The starting design is a nanobody (VHH) modelled against a DUF192 domain-containing protein from Halobacteria, where it lies across several strands and their neighbouring loops.

Target sequence: MPRIVHDGGGGDDADARVLATDVTVADSFLARARGLMFRRSFPDGSALVFPFDGAAPRTLHMVCVPFDIDAVWLRGGRVERVARLSAWTGLGRAAADVVIELPAGAADGVRAGDTVRVEDG

Starting nanobody: QLQLVESGGGLVQAGGSMRLSCAASRNIRDDIVGWHRQAPGKQRELVAKILFDFTNYADSVKGRFTISRDNTKNTVYLQMNSLKVEDTAVYYCAARSLSEVPYYWGQGTQVTVSS

Modelled complex:
Amino acid sequence: MPRIVHDGGGGDDADARVLATDVTVADSFLARARGLMFRRSFPDGSALVFPFDGAAPRTLHMVCVPFDIDAVWLRGGRVERVARLSAWTGLGRAAADVVIELPAGAADGVRAGDTVRVEDG
Amino acid sequence: QLQLVESGGGLVQAGGSMRLSCAASRNIRDDIVGWHRQAPGKQRELVAKILFDFTNYADSVKGRFTISRDNTKNTVYLQMNSLKVEDTAVYYCAARSLSEVPYYWGQGTQVTVSS
Repeated sequence: MPRIVHDGGGGDDADARVLATDVTVADSFLARARGLMFRRSFPDGSALVFPFDGAAPRTLHMVCVPFDIDAVWLRGGRVERVARLSAWTGLGRAAADVVIELPAGAADGVRAGDTVRVEDG
Repeated sequence: QLQLVESGGGLVQAGGSMRLSCAASRNIRDDIVGWHRQAPGKQRELVAKILFDFTNYADSVKGRFTISRDNTKNTVYLQMNSLKVEDTAVYYCAARSLSEVPYYWGQGTQVTVSS
């Protein structure tokens, strides 16, 4: 089962923290366009992963998303940006080849430059 | 540092079936792996891709093609059913680690669908 793992800055797996264990991959045009839109909630332990064919600016919007989220932009497995995006009005952008959306608070402690992995557990 | 080798291509009559294989030089269980194709005079296009158990297909092949993987053999398959002349192309396997930026590409295998 896929999971999201944050290496806690120590560089080794011994300091790794699991951010999510209920991972959905949004890789179709429709799944990417819908994202979290029209959902009532985003349960703890969940993640939505958007893989892309290459690194490019990726903009996240919170239109029709009625809860805050944590968003992580990855390039080559490294955090380019992490941000809390506000319900309805949040907007964020960074270069990424993977974008991860998590419940608000789930990315606490994640910093730009850190390693975050998407792996099958 | 990933080598991909495609096999299984050839000549097939329209309406027929064919299975392509993509063998990887290392474990690819955490990689996004896909099949692309390039017909003469056309741009290379995505056909299907798989990451873990999540799959995605081009509209032109939905319901006819199935991508699957066998992690014990480090191999990804493309089962192609109800083949059409329009499916004629060189088919390429490509993979990318989610921890790296570049895609790695195989050499391609020719699929020719005759009417």

Residues are numbered sequentially along each chain, not by an antibody scheme. The binder's CDR1 loop meets target Pro51, Glu119 and Asp120. CDR2 covers target Val25 and Asp27 and reaches Pro2 and Val118, while CDR3 meets target Asp53, Asp97, Val98 and Val118. All structures and binding changes here are computer predictions, with nothing measured in the lab. Each variant is compared with the reference, meaning the best design so far.

## Variant 1

What does Ser99→Asp in CDR3 do to the starting design?

Result: It is predicted to bind far more weakly. Binder Ser99 only grazes target Gly76 and Gly77, and the variant cannot be placed reliably. Such light contact explains little, though an added negative charge may be unwelcome on this acidic site.

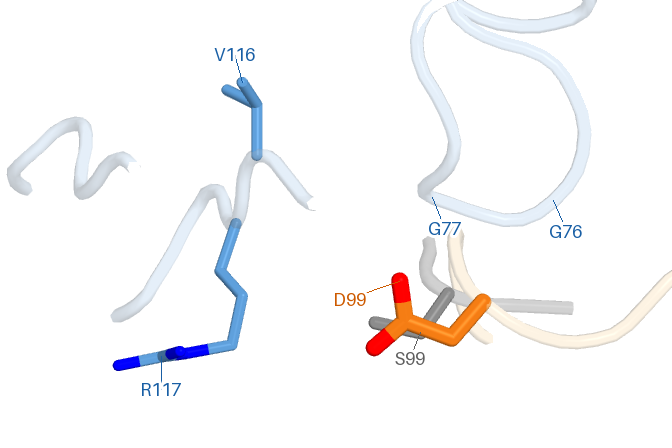
Ser99→Asp overlaid on the reference pose, with the old side chain gray, the new one orange, and target Gly76, Gly77, Val116 and Arg117 blue. Here and below, any dashes link polar atoms that lie close in one sampled model; only those that persist from model to model count as bonds in the text.

## Variant 2

How does Asp30→Ser in CDR1 fare?

Result: Predicted affinity is about the same, and the swap is not kept. Serine retains the hydrogen bond to the backbone of target Asp120 but gives up packing against Glu119. Binder Arg29 also loses its hydrogen bond to that backbone, so neither lost contact seems essential.

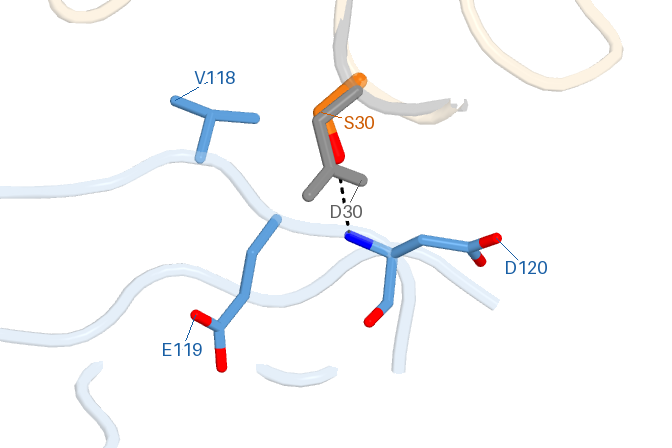
Asp30→Ser beside target Val118, Glu119 and Asp120.

## Variant 3

What follows from Leu98→Trp in CDR3?

Result: The variant scores far below the reference. Binder Leu98 rests against target Val98 and Val118, a good hydrophobic match. With tryptophan no convincing complex emerges, perhaps because the indole is too large for the space.

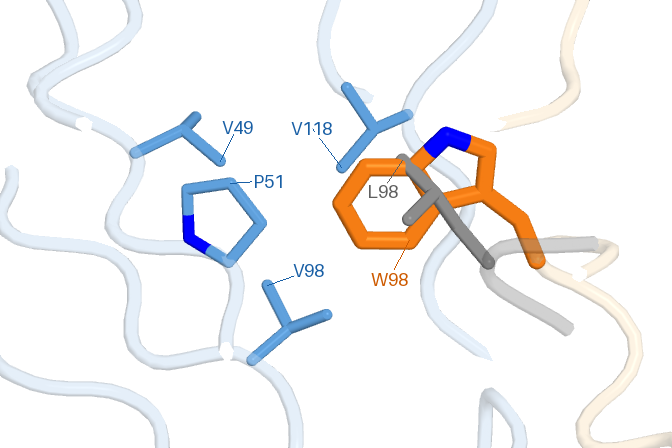
Leu98→Trp overlaid on the reference pose, near target Val49, Pro51, Val98 and Val118.

## Variant 4

What is the effect of Lys49→Gly in CDR2?

Result: Predicted affinity is much lower. Binder Lys49 packs against target Asp27 and forms a salt bridge with it, although it also lies near the like charge of target Arg32. Without the side chain the binding mode becomes uncertain, suggesting that the attraction outweighs the repulsion.

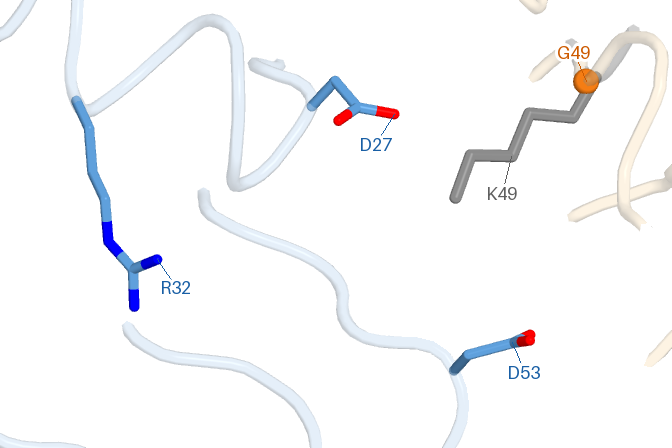
Lys49→Gly with target Asp27, Arg32 and Asp53.

## Variant 5

How does Tyr103→Trp in CDR3 compare?

Result: It is predicted to bind more tightly and becomes the reference. Tyrosine packs against target Asp53 and hydrogen-bonds to it. Tryptophan keeps the packing but bonds to that residue's backbone, while binder Leu51 gains contact with target Pro51. The broader ring and its NH donor may seat the binder better against this loop.

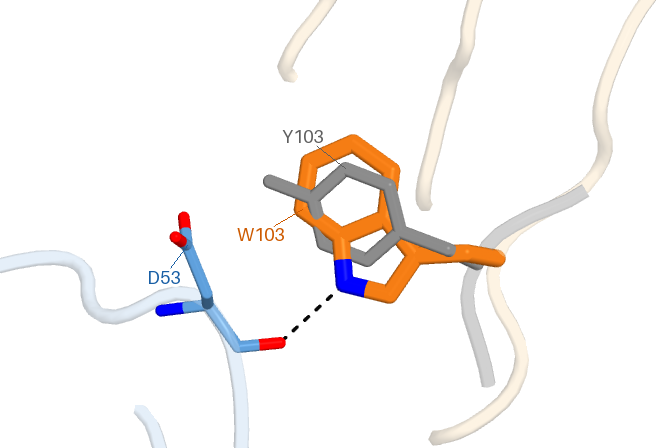
Tyr103→Trp next to target Asp53.

## Variant 6

With binder Trp103 carried forward, what does Asp30→Tyr do?

Result: Predicted binding is far weaker. Aspartate lies against target Glu119 and bonds to the Asp120 backbone, whereas the tyrosine variant has no dependable placement. Since serine is tolerated here, the ring's bulk is a likelier cause than the lost charge.

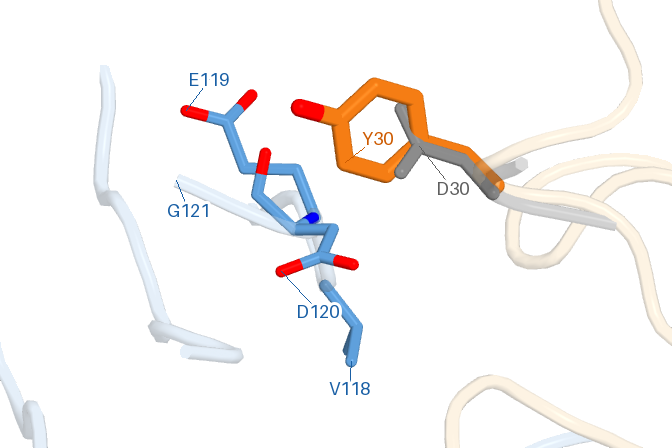
Asp30→Tyr overlaid on the reference pose, beside target Val118 through Gly121.

## Variant 7

What comes of Asp30→Ser/Leu51→Phe, spanning CDR1 and CDR2?

Result: The pair scores far below the reference. Binder Ser30 only brushes the target, without the bond to Asp120, and Phe51 keeps target Val25 but trades Pro51 for Val118. Binder Leu98 gains a backbone hydrogen bond with target Gly77, yet binder Lys49, Asn56 and Arg96 all lose packing.

Serine alone is neutral in the starting design, so suspicion falls on the phenylalanine, which may shift the whole interface. It is not tested separately.

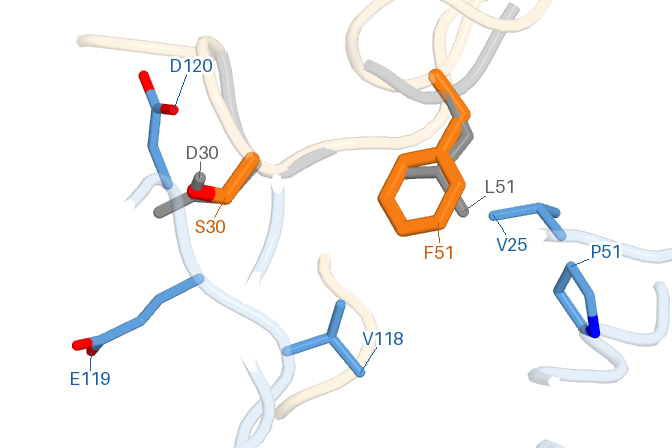
Asp30→Ser/Leu51→Phe with target Val25, Pro51, Val118, Glu119 and Asp120.

## Variant 8

How does the charge reversal Lys49→Glu turn out?

Result: Predicted affinity is far lower. In this reference, binder Lys49 forms salt bridges with target Asp27 and Asp53. Glutamate would probably repel both, despite target Arg32 nearby, and no reliable complex is found. Together with the glycine result, this points to a need for positive charge.

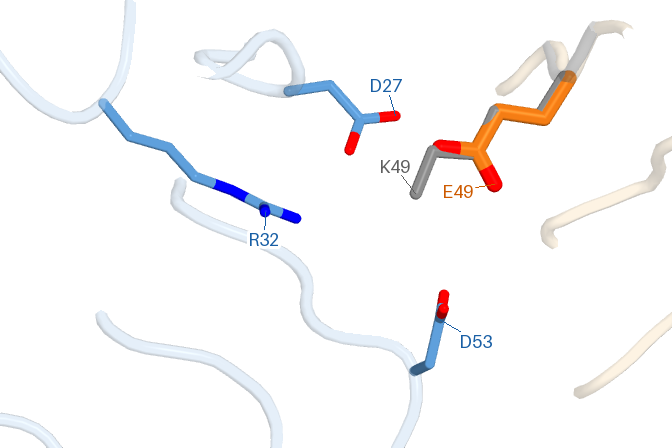
Lys49→Glu overlaid on the reference pose, among target Asp27, Arg32 and Asp53.

## Variant 9

What does Glu100→Asp in CDR3 change?

Result: The variant scores level with the reference, which stays in place. Both side chains merely skim target Gly76 and Asp97. Shortening a peripheral residue while preserving its charge apparently matters little.

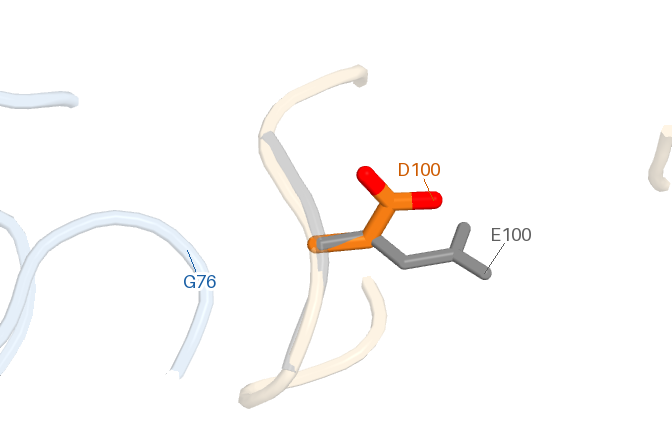
Glu100→Asp near target Gly76.

## Variant 10

How does Asn56→Ser/Leu98→Trp, in CDR2 and CDR3, fare?

Result: It is predicted to bind much more weakly. In the reference, binder Asn56 leans on target Ser28, and binder Leu98 on target Val98 and Val118. The variant's position is unresolved. Tryptophan alone causes a large drop in variant 3 and could account for this one, leaving the serine's effect unknown.

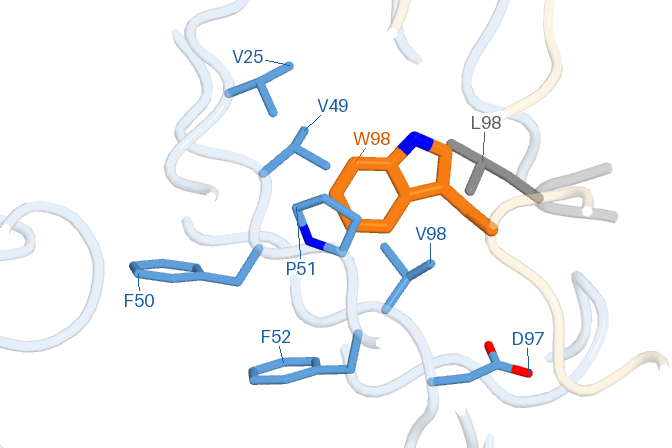
The Leu98→Trp swap overlaid on the reference pose, with target residues including Val49, Pro51, Asp97 and Val98.

## Variant 11

What happens with Phe54→Trp in CDR2?

Result: Predicted affinity is higher, and the swap is carried forward. The ring keeps target Val25 and exchanges Thr24 for Asp27. Binder Asn56 leaves target Ser28 to hydrogen-bond with Asp27, while binder Lys49 stops packing against Asp27 and is no longer close to target Arg32. The gain may reflect the larger ring, the new bond and reduced repulsion together.

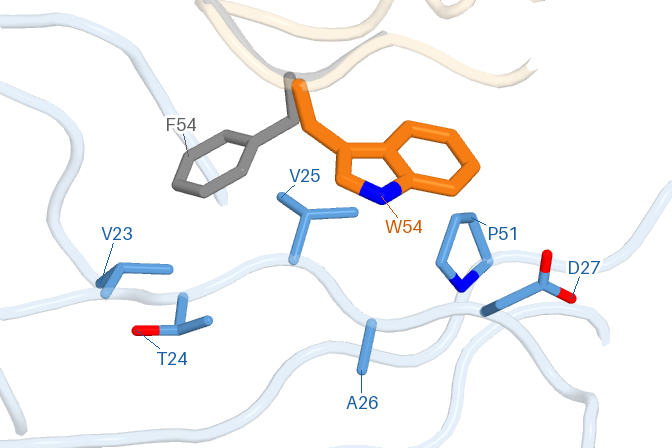
Phe54→Trp alongside target Thr24, Val25, Ala26 and Asp27.

## Variant 12

With binder Trp54 and Trp103 in place, what does Leu98→Val do?

Result: It scores far below the reference. Leucine reaches target Val98 and Val118, but the shorter, beta-branched valine may fall short, and no trustworthy arrangement is predicted. As tryptophan also does poorly, size and shape seem to matter beyond hydrophobicity.

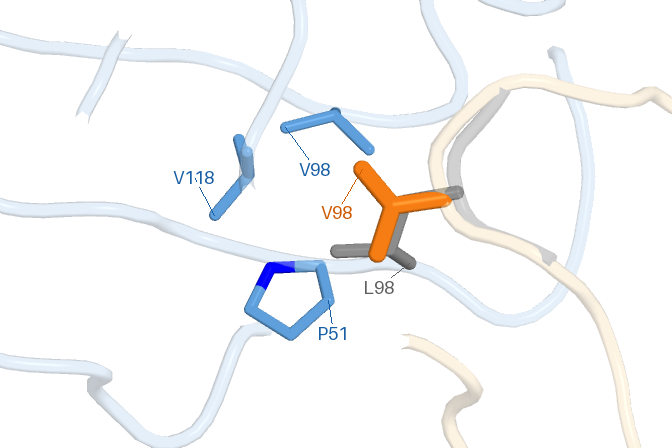
Binder Leu98→Val facing target Pro51, Val98 and Val118.

## Variant 13

How does Phe52→Ile in the binder's CDR2 compare?

Result: Binding is predicted to be far weaker. The phenyl ring spreads across target Pro2, Val118, Glu119 and Asp120, whereas the isoleucine variant cannot be positioned with confidence. A branched aliphatic side chain probably cannot replace that broad, flat surface.

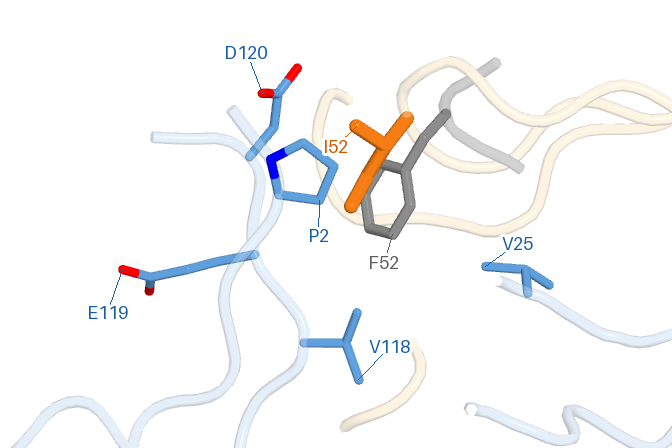
Binder Phe52→Ile with target Pro2, Val25, Val118, Glu119 and Asp120.

## Variant 14

What is the outcome of Phe52→Gly/Leu98→Val in the binder?

Result: Predicted affinity is much lower. Both original side chains touch target Val118, and trimming them leaves no clear binding mode. The valine swap alone produces a large drop, so the glycine's share cannot be separated, although it necessarily removes the ring's packing.

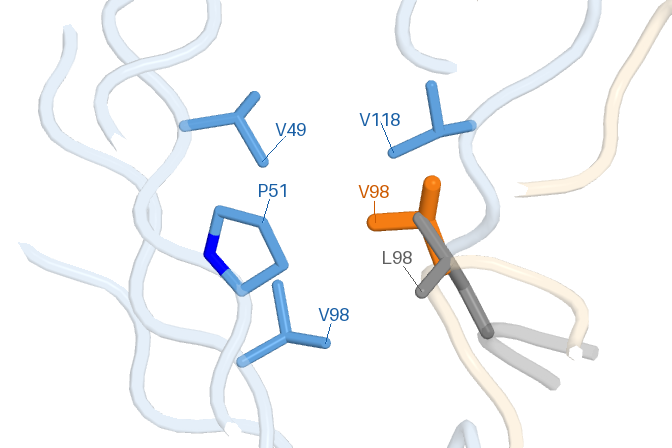
The binder's Leu98→Val swap near target Val49, Pro51, Val98 and Val118.

## Variant 15

What does Arg29→Lys/Ile32→Leu in CDR1 bring?

Result: The pair scores above the reference and replaces it. Binder Arg29 only packs against target Asp120 in the outgoing reference, while Lys29 hydrogen-bonds to its backbone. Binder Ile32 rests on target Pro51, whereas Leu32 makes only glancing contact with target Pro51, Phe52 and Asp53. The hydrogen bond is a plausible contributor, but neither swap is tested alone, so the credit stays with the pair.

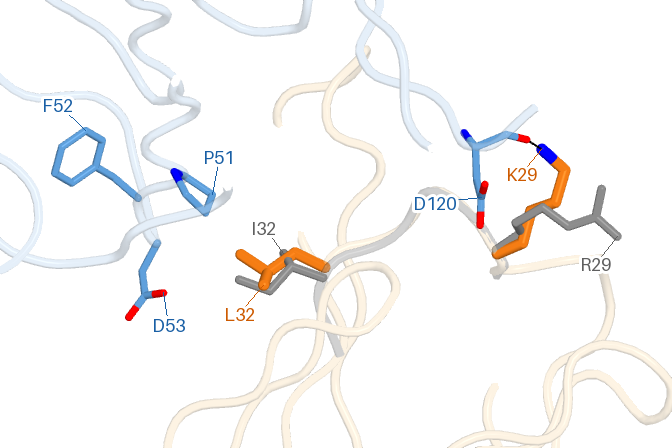
Arg29→Lys/Ile32→Leu with target Pro51, Phe52, Asp53 and Asp120.

## Variant 16

How does binder Phe52→Ile fare with Lys29 and Leu32 in place?

Result: Again it is predicted to bind far more weakly. Here phenylalanine contacts target Pro2, Val25, Val118, Glu119 and Asp120. Isoleucine holds on to Pro2 and Asp120 but loses Glu119 and the valines, supporting the idea that it covers too little of this patch.

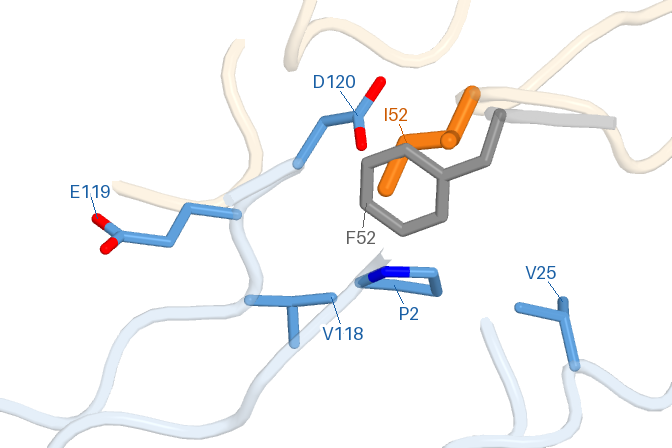
Binder Phe52→Ile beside target Pro2, Val25, Val118, Glu119 and Asp120.

## Variant 17

What about Phe52→Tyr at the same position?

Result: Predicted affinity is essentially unchanged, and phenylalanine stays. Tyrosine packs against target Pro2, Val118 and Asp120, though no longer Val25 or Glu119. Set beside isoleucine, this suggests that what counts is an aromatic ring reaching target Val118.

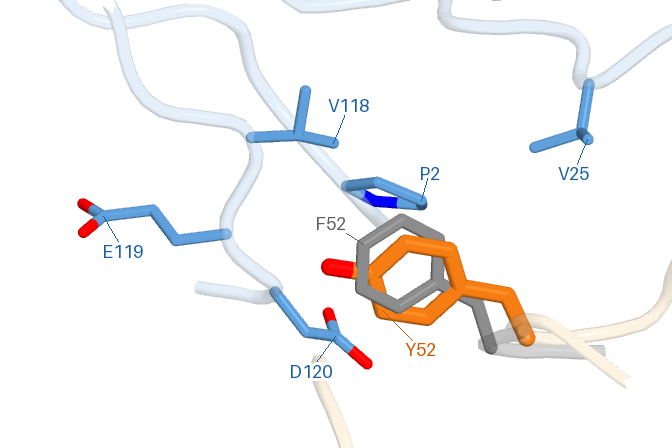
Binder Phe52→Tyr with target Pro2, Val25, Val118, Glu119 and Asp120.

## Variant 18

What follows from Trp54→Phe in CDR2?

Result: The variant scores below the reference, so tryptophan is retained. Tryptophan lies along target Val25, Ala26 and Asp27, while phenylalanine returns to Thr24 and Val25. Binder Asn56 also loses its hydrogen bond to target Asp27. This mirrors variant 11 and suggests that the indole helps both directly and by positioning its neighbour.

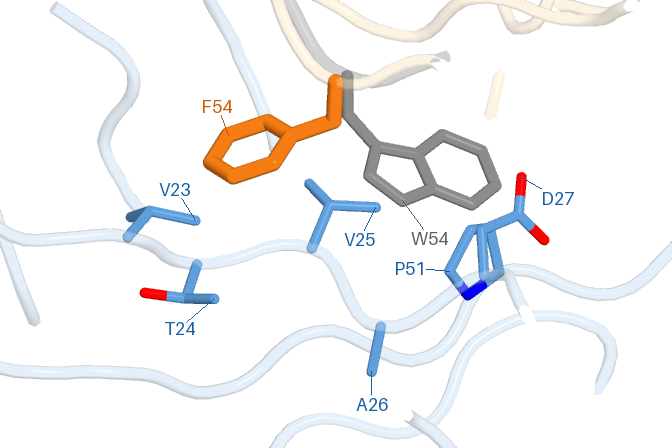
Trp54→Phe alongside target Thr24, Val25, Ala26 and Asp27.

## What this target wants from a binder

The best design is variant 15, which carries Arg29→Lys/Ile32→Leu/Phe54→Trp/Tyr103→Trp. It is predicted to bind far more tightly than the start, with a confidently modelled interface.

Final nanobody: QLQLVESGGGLVQAGGSMRLSCAASRNIKDDLVGWHRQAPGKQRELVAKILFDWTNYADSVKGRFTISRDNTKNTVYLQMNSLKVEDTAVYYCAARSLSEVPWYWGQGTQVTVSS

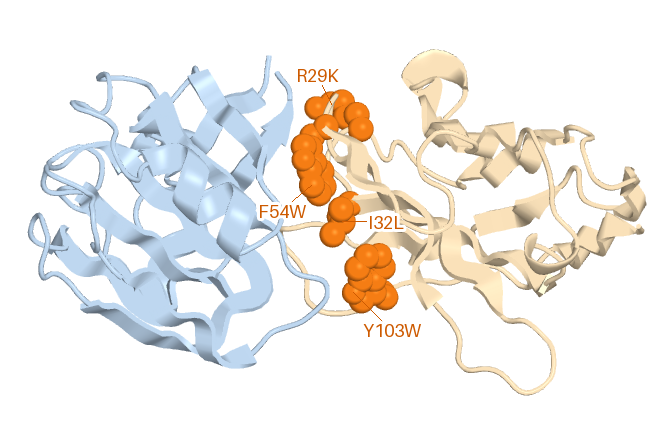
The whole final complex, with the target pale blue, the binder pale orange and side chains that differ from the start as orange spheres.

The predictions favor closely fitted hydrophobic side chains over target Val25, Pro51, Val98 and Val118. On the binder, that means phenylalanine or tyrosine at 52, tryptophan at 54, leucine at 98 and probably leucine at 51.

Around this patch, they favor positive charges and hydrogen-bond donors facing the target's aspartates. In the final model, binder Lys49 pairs with target Asp53 and binder Arg96 with target Asp97, although Arg96 is never varied. Binder Trp103 bonds to the backbone of target Asp53, and binder Asn56 to target Asp27. In CDR1, Lys29 and Leu32 are favored as a pair, along with a small polar residue at 30 near target Asp120.

The binder changes to avoid, by these predictions, are glycine or glutamate at 49, aspartate at 99, isoleucine at 52, a bulky ring at 30 and probably at 51, and either the shorter valine or the larger tryptophan at 98.